# Binding the edge of a sheet on a cyanobacterial protein

The exposed edge of a β-sheet offers backbone hydrogen bonds to almost any strand that can lie alongside it. The chemical problem is what to do with the side chains. On this target, a nitrogen fixation-related protein from Cyanobacteriota, the edge runs among acidic groups that are costly to bury and nonpolar patches that gain from being covered.

The target sequence: MKIAVVSQDFQTITGKTGKARRFLIFEGTQLGEPILCDHLEISETEPTFHDLHTDDITPHAIDQMILITIEAGEGLAERLSRRGITLYITSETDPLTAVKKVIEGNLPTLSPTPHKEDGTCQNEE

The starting design, a 67-residue minibinder: SKYSYTIQYDENKKYTDPDGNGPFYQVKVTFKYKDKKGKEQTAERTYWTNESREQFEKDFKKLYGIN

In silico complex, binder last:
Amino acid sequence: MKIAVVSQDFQTITGKTGKARRFLIFEGTQLGEPILCDHLEISETEPTFHDLHTDDITPHAIDQMILITIEAGEGLAERLSRRGITLYITSETDPLTAVKKVIEGNLPTLSPTPHKEDGTCQNEE
Amino acid sequence: SKYSYTIQYDENKKYTDPDGNGPFYQVKVTFKYKDKKGKEQTAERTYWTNESREQFEKDFKKLYGIN
């Protein structure tokens, strides 16, 4: 099971999900300690989730993975779900701790941020 | 197959993160796909992986349904 974590600094769970280009990727099972497998950086020439609107079939590097992050807007959360991404929004800042809790079924998820009424998409990141 | 790719696994470029995890080896992936307009696009990704070349490619193919 691959679990991706939004990590702008490659150390903590941080960064805007919609514009994220840096991810930690863990391999985990219920039988053992999760293993940090990858530090992933997608190039500036590749679209971010912010760039990938609802009908965009462009593959993303973490499609179909579990994704752990600190924030996401409702529109983004919906688009991620359509990519087979299981989203967790957490107040946890430590990637390994959050990954362990996901594997154990013990990481609560926060609700996505509502879209702004004036039509701007500030929280789709 | 609807995707094409190249994988450049560099056994000479390694990295240990600030927490002491690793070593991670640099893998550059070039991945070609068609966008919603049907135009071929190229994505470039850099991984630093603790997986072997063979395991990394196996996992990559599985994720994208490549045989």

All structures and binding effects here were inferred by computation, and none was measured. Each mutant was made from the best design so far and compared with it, and mutations always refer to the binder.

## The paired strand and its neighbours

At the start, the binder's third strand and the following loop paired with the target's backbone from C37 to S43. The first mutant, R45M/Y47R/E51K, altered this stretch. Binder R45 had formed a salt bridge with target E46 and a hydrogen bond to the P59 backbone, Y47 had rested on target D38 and L40, and E51 had paired with target K2.

The combination likely disfavored complex formation and was dropped. No reliable bound structure emerged, so the damage could not be assigned to any one mutation.

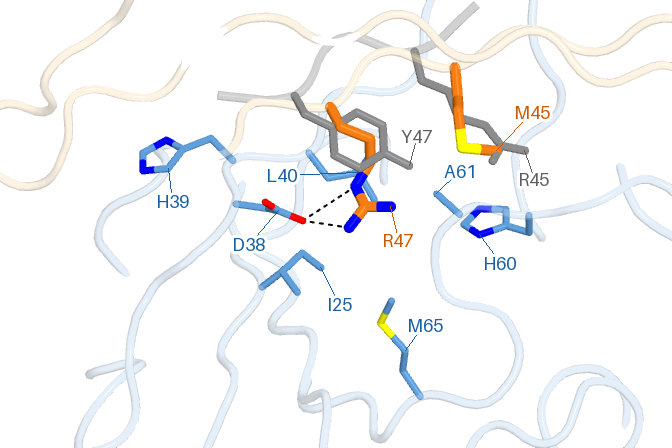
Y47R and R45M near target D38, L40 and A61, with old side chains gray, new ones orange and target residues blue. Only one of the repeated predictions is pictured each time, with dashes for its possible hydrogen bonds; only those that persist from model to model count as bonds in the text.

In D35S/T49Y/F56R, the most engaged position was binder T49, which had hydrogen-bonded to target D38 and the C37 backbone. D35 and F56 had only grazed target T58 and D38, respectively. The model said this mutant weakened the interface, and could not place it with confidence. A tyrosine may have been too large for the threonine's role, though that was not tested alone.

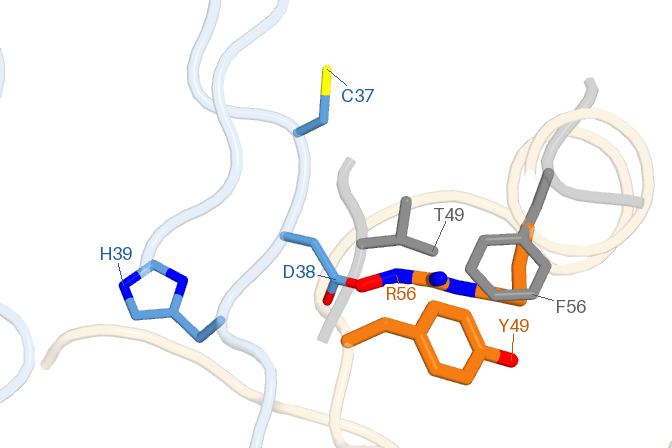
T49Y and F56R beside target C37, D38 and H39.

F24L/K36R/A43I replaced a ring lying across target L36, C37 and H39, a lysine skimming target D55 to I57, and an alanine against target E46. Under this variant, interaction was predicted to be disfavored, so the starting design stayed. Its bound position was uncertain, leaving the lost aromatic surface as only one possible cause.

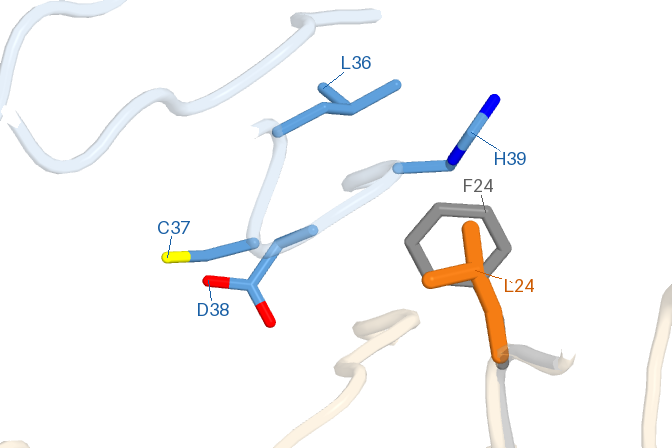
F24L laid onto the earlier design's pose, by target L36, C37 and H39.

## The charged rim

E51K/L63K introduced two lysines. Binder E51 had bridged to target K2 while sitting near the like charge of target D38, and the L63 backbone had hydrogen-bonded to target Q64. The pair likely favored complex formation by a large margin, and it became the best design so far.

K51 now formed a salt bridge with target E27 and leaned on C37, while K63 hydrogen-bonded to the backbone of target D63. Positive charge plausibly suited this acidic surface, even though K51 lay near target K2 and binder D59 lost its bridge to that residue. Neither lysine could be credited separately.

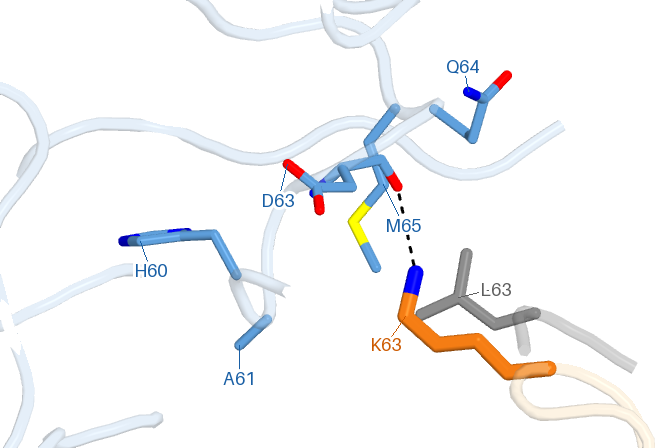
L63K beside target D63, Q64 and M65.

## Around the target's H39

Y15I/W48L exchanged two aromatics for smaller aliphatic side chains. Binder Y15 had by now only brushed target H39, whereas W48 had lain against it and paired with its backbone. According to the model, the change strengthened the interface, and both mutations were carried forward.

L48 kept both kinds of contact, I15 had no stable partner, and binder D17 gained a hydrogen bond to target H39. The smaller residues may have made room for that aspartate.

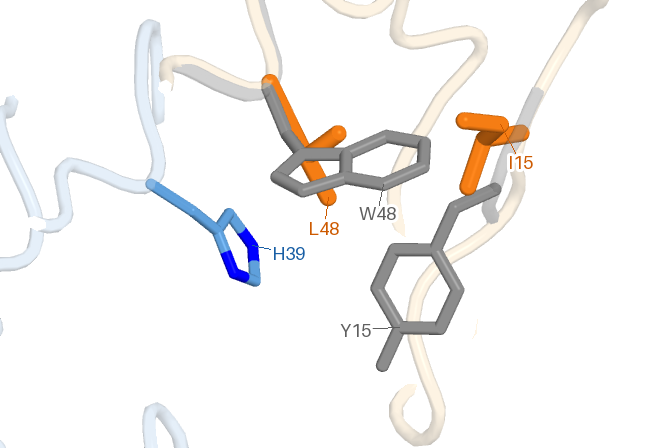
W48L and Y15I around target H39.

D19Y/L48W restored the tryptophan against target H39 and replaced a loop aspartate at the fringe of target F10 and Q11. Interaction was predicted to be essentially unaffected, and the mutant was not kept.

Y19 settled against target F26, L36 and L96, hydrogen-bonding to D94 and the L96 backbone, and W48 reached target F10. Binder D17, however, gave up target H39, which may have offset these gains.

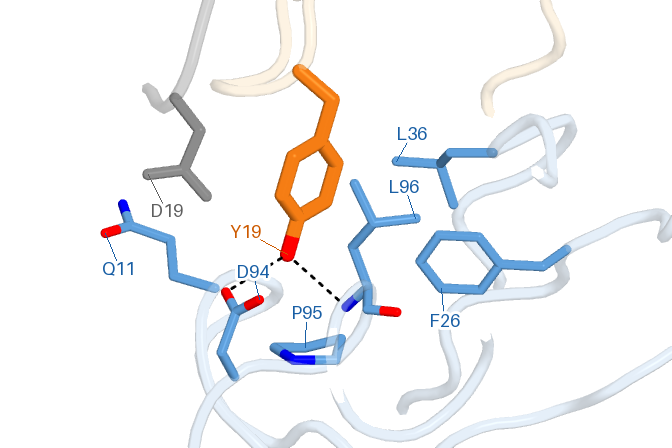
D19Y near target F26, L36, D94 and L96, with the old binder laid onto the new pose.

## The strand edge and the target's P59 loop

Y33E/L48F changed a tyrosine covering target T58 and P59, along with the leucine on target H39. It likely disfavored complex formation strongly, and no convincing bound arrangement was found. A carboxylate would be a poor substitute for a ring lying on proline, although F48 may have contributed too.

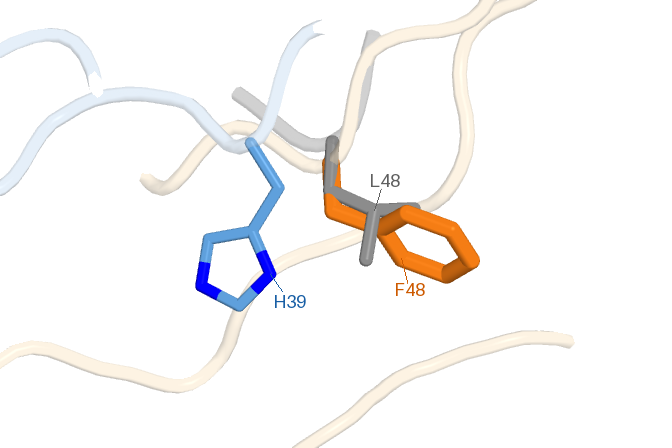
L48F beside target H39.

F24R/Y64M removed one ring from target L36 and H39 and another that lightly touched target P59, H60 and A61. The model indicated a much weaker interface and settled on no pose. Putting a charge against the target's leucine was a plausible cost, but it could not be separated from losing Y64.

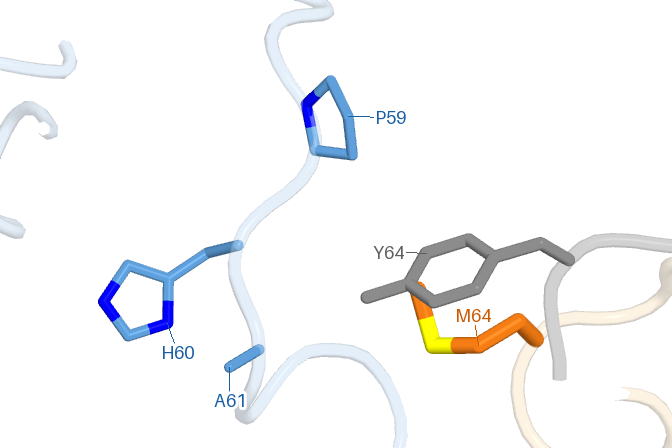
Y64M laid onto the earlier design's pose, near target P59, H60 and A61.

E44R/K63R placed arginines where binder E44 had paired through its backbone with target S43, and where K63 had bonded to the backbone of target D63. Under this variant, interaction was expected to stay about the same, so neither mutation was kept.

R44 preserved the pairing, which needs no particular side chain. R63 kept the lysine's bond and also reached target I62 and the A61 backbone, apparently filling much the same role.

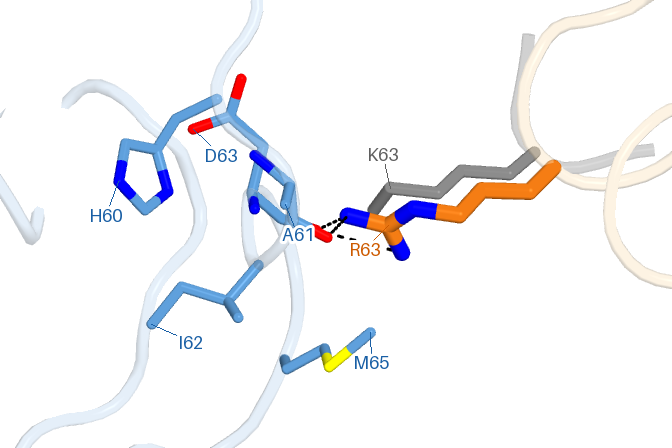
K63R beside target A61, I62 and D63.

D19Y/A43L/L48W revisited the aspartate near target F10 and Q11 and the leucine on target H39, and also enlarged the alanine touching target E46. The trio likely favored complex formation and became the best design so far.

Y19 and W48 made the same contacts as before, while L43 stretched from target E46 to T58 and P59. Because D19Y/L48W alone had been neutral, the gain pointed to A43L, at least in this background. Leucine probably covered nonpolar surface that alanine was too short to reach.

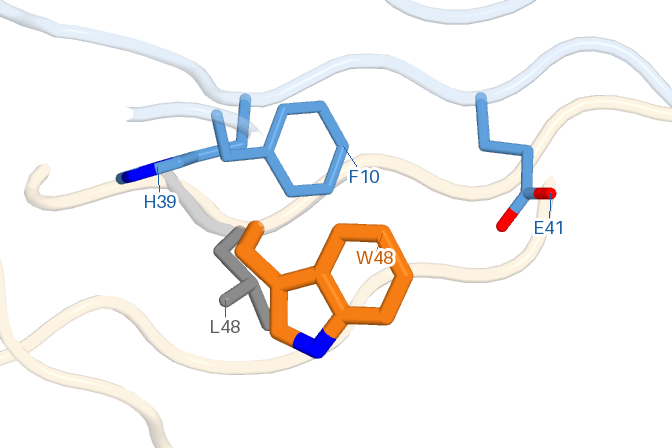
L48W with target F10, H39 and E41.

## The central strand, the helix and the flanking loops

T46M/F56H altered a threonine paired with the backbone of target E41 and a helix phenylalanine just within reach of target D38. The modelled interface was far weaker, and the mutant was discarded.

Both contacts survived and salt bridges appeared elsewhere, so the contacts did not explain the result. Threonine's preference for strands, or a role for F56 in the binder's own fold, might have mattered.

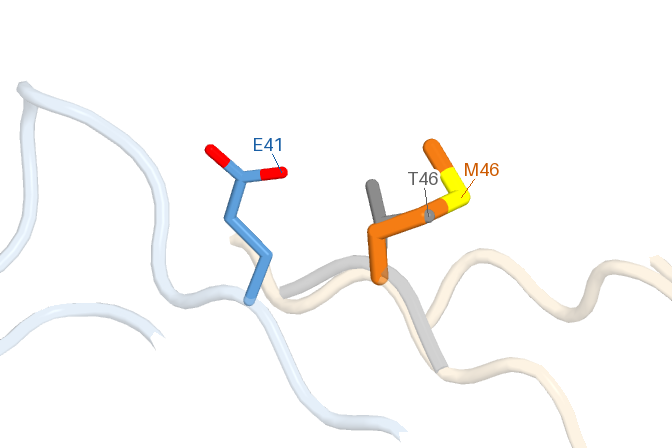
T46M opposite target E41.

D17A/K63I removed two charges: binder D17 had rested against target L36, and K63 had bonded to the backbone of target D63. Interaction was predicted to be strongly disfavored.

A17 made no lasting contact, and I63 lay against target K2 without the hydrogen bond. Binder Y19 also lost its bond to target D94, and N21 came away from target I35 and L36, suggesting that D17 had helped shape their loop.

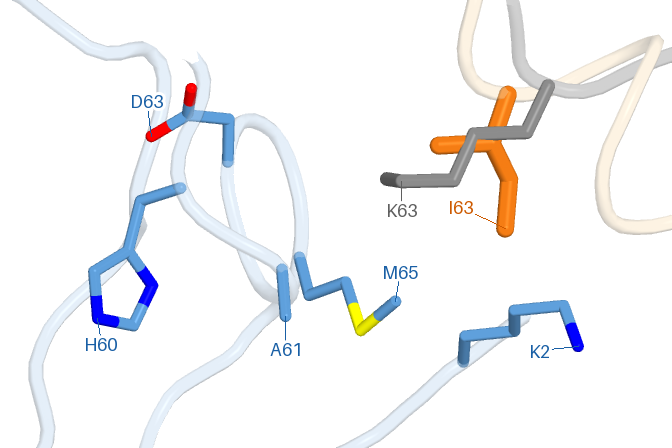
K63I near target K2, D63 and M65.

R45M/T49F made two polar strand positions hydrophobic. Binder R45 had lain along target I42 and A61 while bridging to E46 and bonding to the P59 backbone. T49 had bonded to target C37 and D38. The pair likely disfavored complex formation by a wide margin.

M45 hardly reached the target, and F49 merely leaned on target D38. Backbone pairing was lost at both binder E44 and N50, as though the polar side chains had been holding the strand in place.

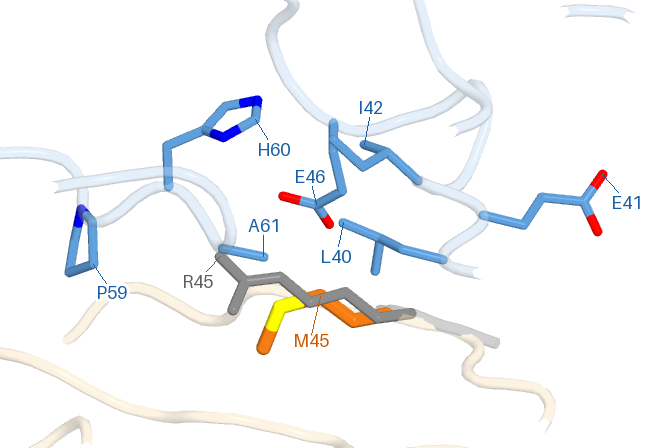
R45M among target I42, E46, P59 and A61.

Y19N/L43S shortened the tyrosine set among target F26, L36, D94 and L96, and the leucine spanning target E46, T58 and P59. The model said this greatly weakened the interface.

N19 found no consistent partner, and S43 retained only target E46. Small polar side chains presumably left nonpolar patches uncovered at both ends of the site.

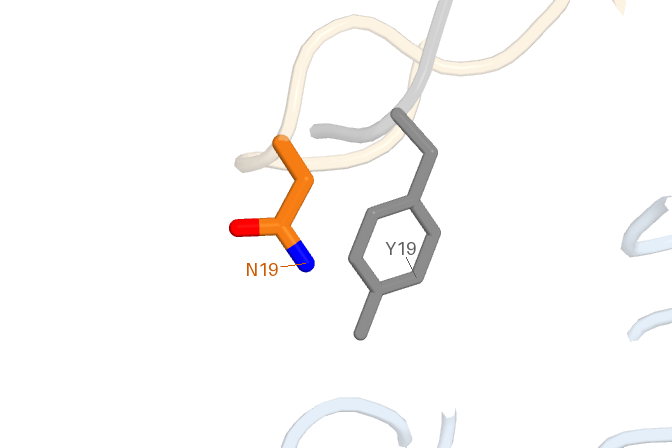
Y19N, with the old binder laid onto the new pose.

N50D/Y64R changed an asparagine bonded to the backbone of target L36 and C37, and the tyrosine at the margin of target P59 to A61. Under this variant, interaction was computed to be heavily disfavored, with no dependable pose. Aspartate's side chain cannot donate a hydrogen bond as asparagine's can, which offered one explanation, though R64 could also have been responsible.

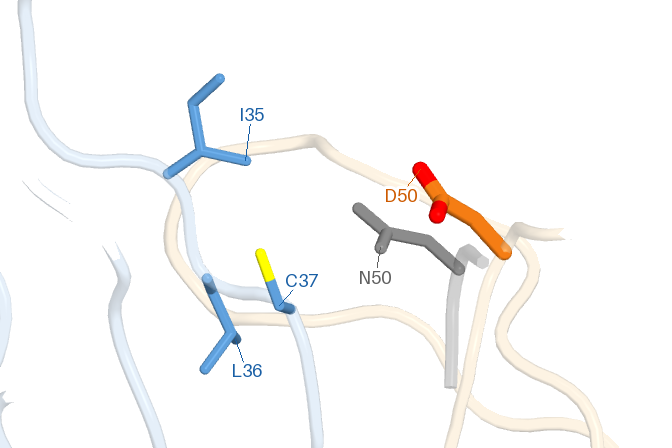
N50D laid onto the earlier design's pose, beside target I35, L36 and C37.

R45Y/K63V replaced the arginine linking target E46 and P59 and the lysine bonded to target D63. It likely made complex formation much less favorable.

Y45 fitted against target L40, I42 and A61 but supplied neither the salt bridge nor the hydrogen bond, and V63 only skimmed target K2 and A61. As in R45M/T49F, binder E44 lost its pairing with target S43, hinting that bulk alone could not replace arginine.

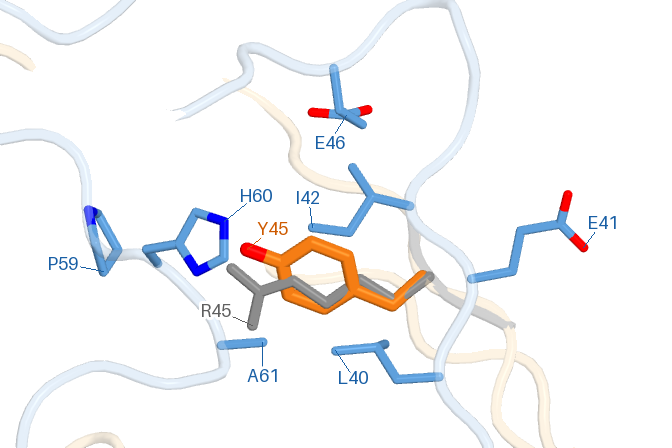
R45Y among target L40, I42, E46 and A61.

D17H/T46H/Y64V changed residues that had, respectively, touched target L36, paired with target E41 and grazed the target's P59 loop. The model returned a far weaker interface and no trustworthy structure. All three positions had featured in earlier unfavorable mutants, so none could be singled out.

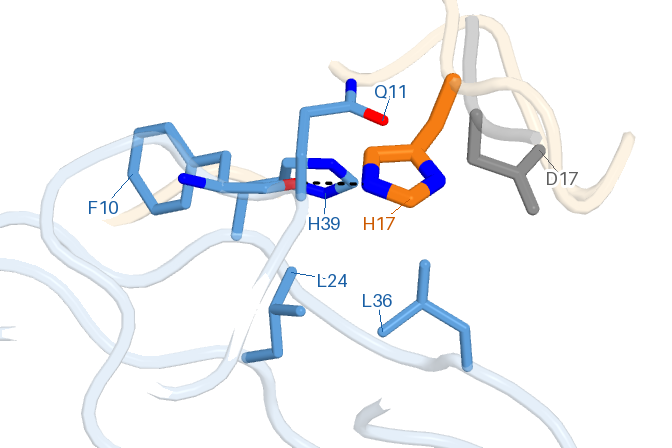
D17H near target F10, Q11, L36 and H39.

In Y33F/K36E/K63M, each original residue had made a hydrogen bond: Y33 to target T58, K36 to the backbone of target D55, and K63 to that of target D63. Interaction was predicted to be about unchanged, and the best design so far stayed.

F33 covered target I57, T58 and P59, E36 just brushed target I57, and M63 found target M65. The lost bonds may have been worth little, or the new nonpolar contacts may have compensated.

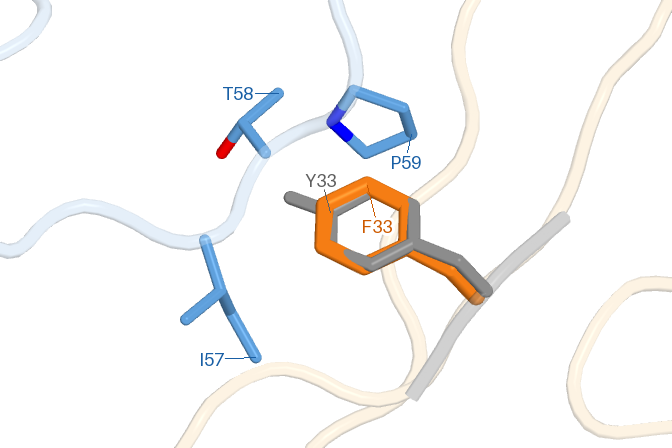
Y33F beside target I57, T58 and P59.

D17L/F56Y replaced the aspartate against target L36 and added a hydroxyl to the ring near target D38. It likely disfavored complex formation severely and could not be reliably positioned, leaving no contacts to explain why. A disturbed loop or helix within the binder was one possibility.

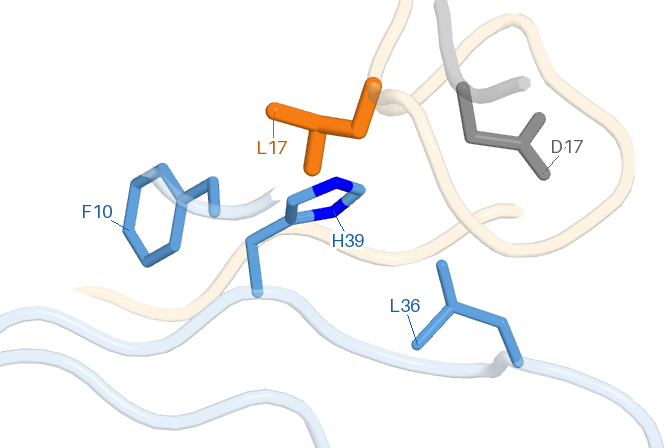
D17L laid onto the earlier design's pose, near target F10, L36 and H39.

## The whole interface

The best design overall came from the D19Y/A43L/L48W mutant and was predicted to bind far better than the start. With position 48 back to tryptophan, its net mutations were Y15I/D19Y/A43L/E51K/L63K.

Its sequence: SKYSYTIQYDENKKITDPYGNGPFYQVKVTFKYKDKKGKEQTLERTYWTNKSREQFEKDFKKKYGIN

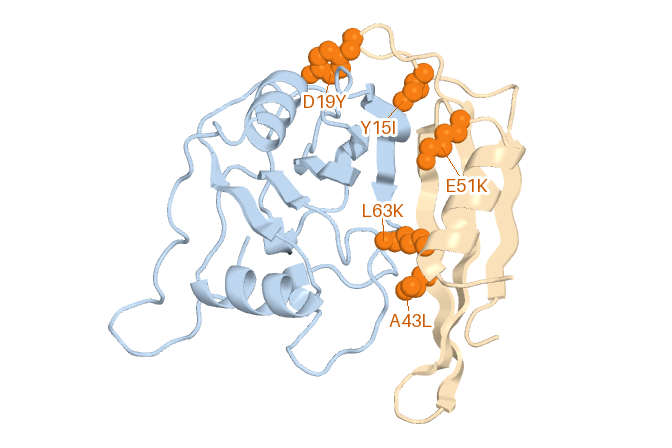
The final complex, with the target pale blue, the binder pale orange and side chains that differ from the start as orange spheres.

The predictions favored a binder strand paired along target C37 to S43 and supported by polar side chains: R45 for target E46 and the P59 backbone, T49 for target D38, and N50 for the backbone nearby. On the flanks they favored nonpolar cover, with L43 and a tyrosine or phenylalanine at 33 over target T58 and P59, and F24 over target L36. Y19 fitted beside target L96, though its own benefit was unproven, and either leucine or tryptophan served at 48. At the acidic rim, lysines at 51 and 63 were favored together, with arginine or methionine at 63 tolerated in the combinations tried.

The predictions argued against removing the charge at binder position 45, putting large rings at 49, charging 24 or 33, or making 19 and 43 small and polar. Every mutant that changed binder D17, T46, F56 or Y64 also fared poorly, despite their modest side-chain contact with the target. Those mutations always came with others, so the individual blame remained uncertain, but the predictions favored leaving all four alone.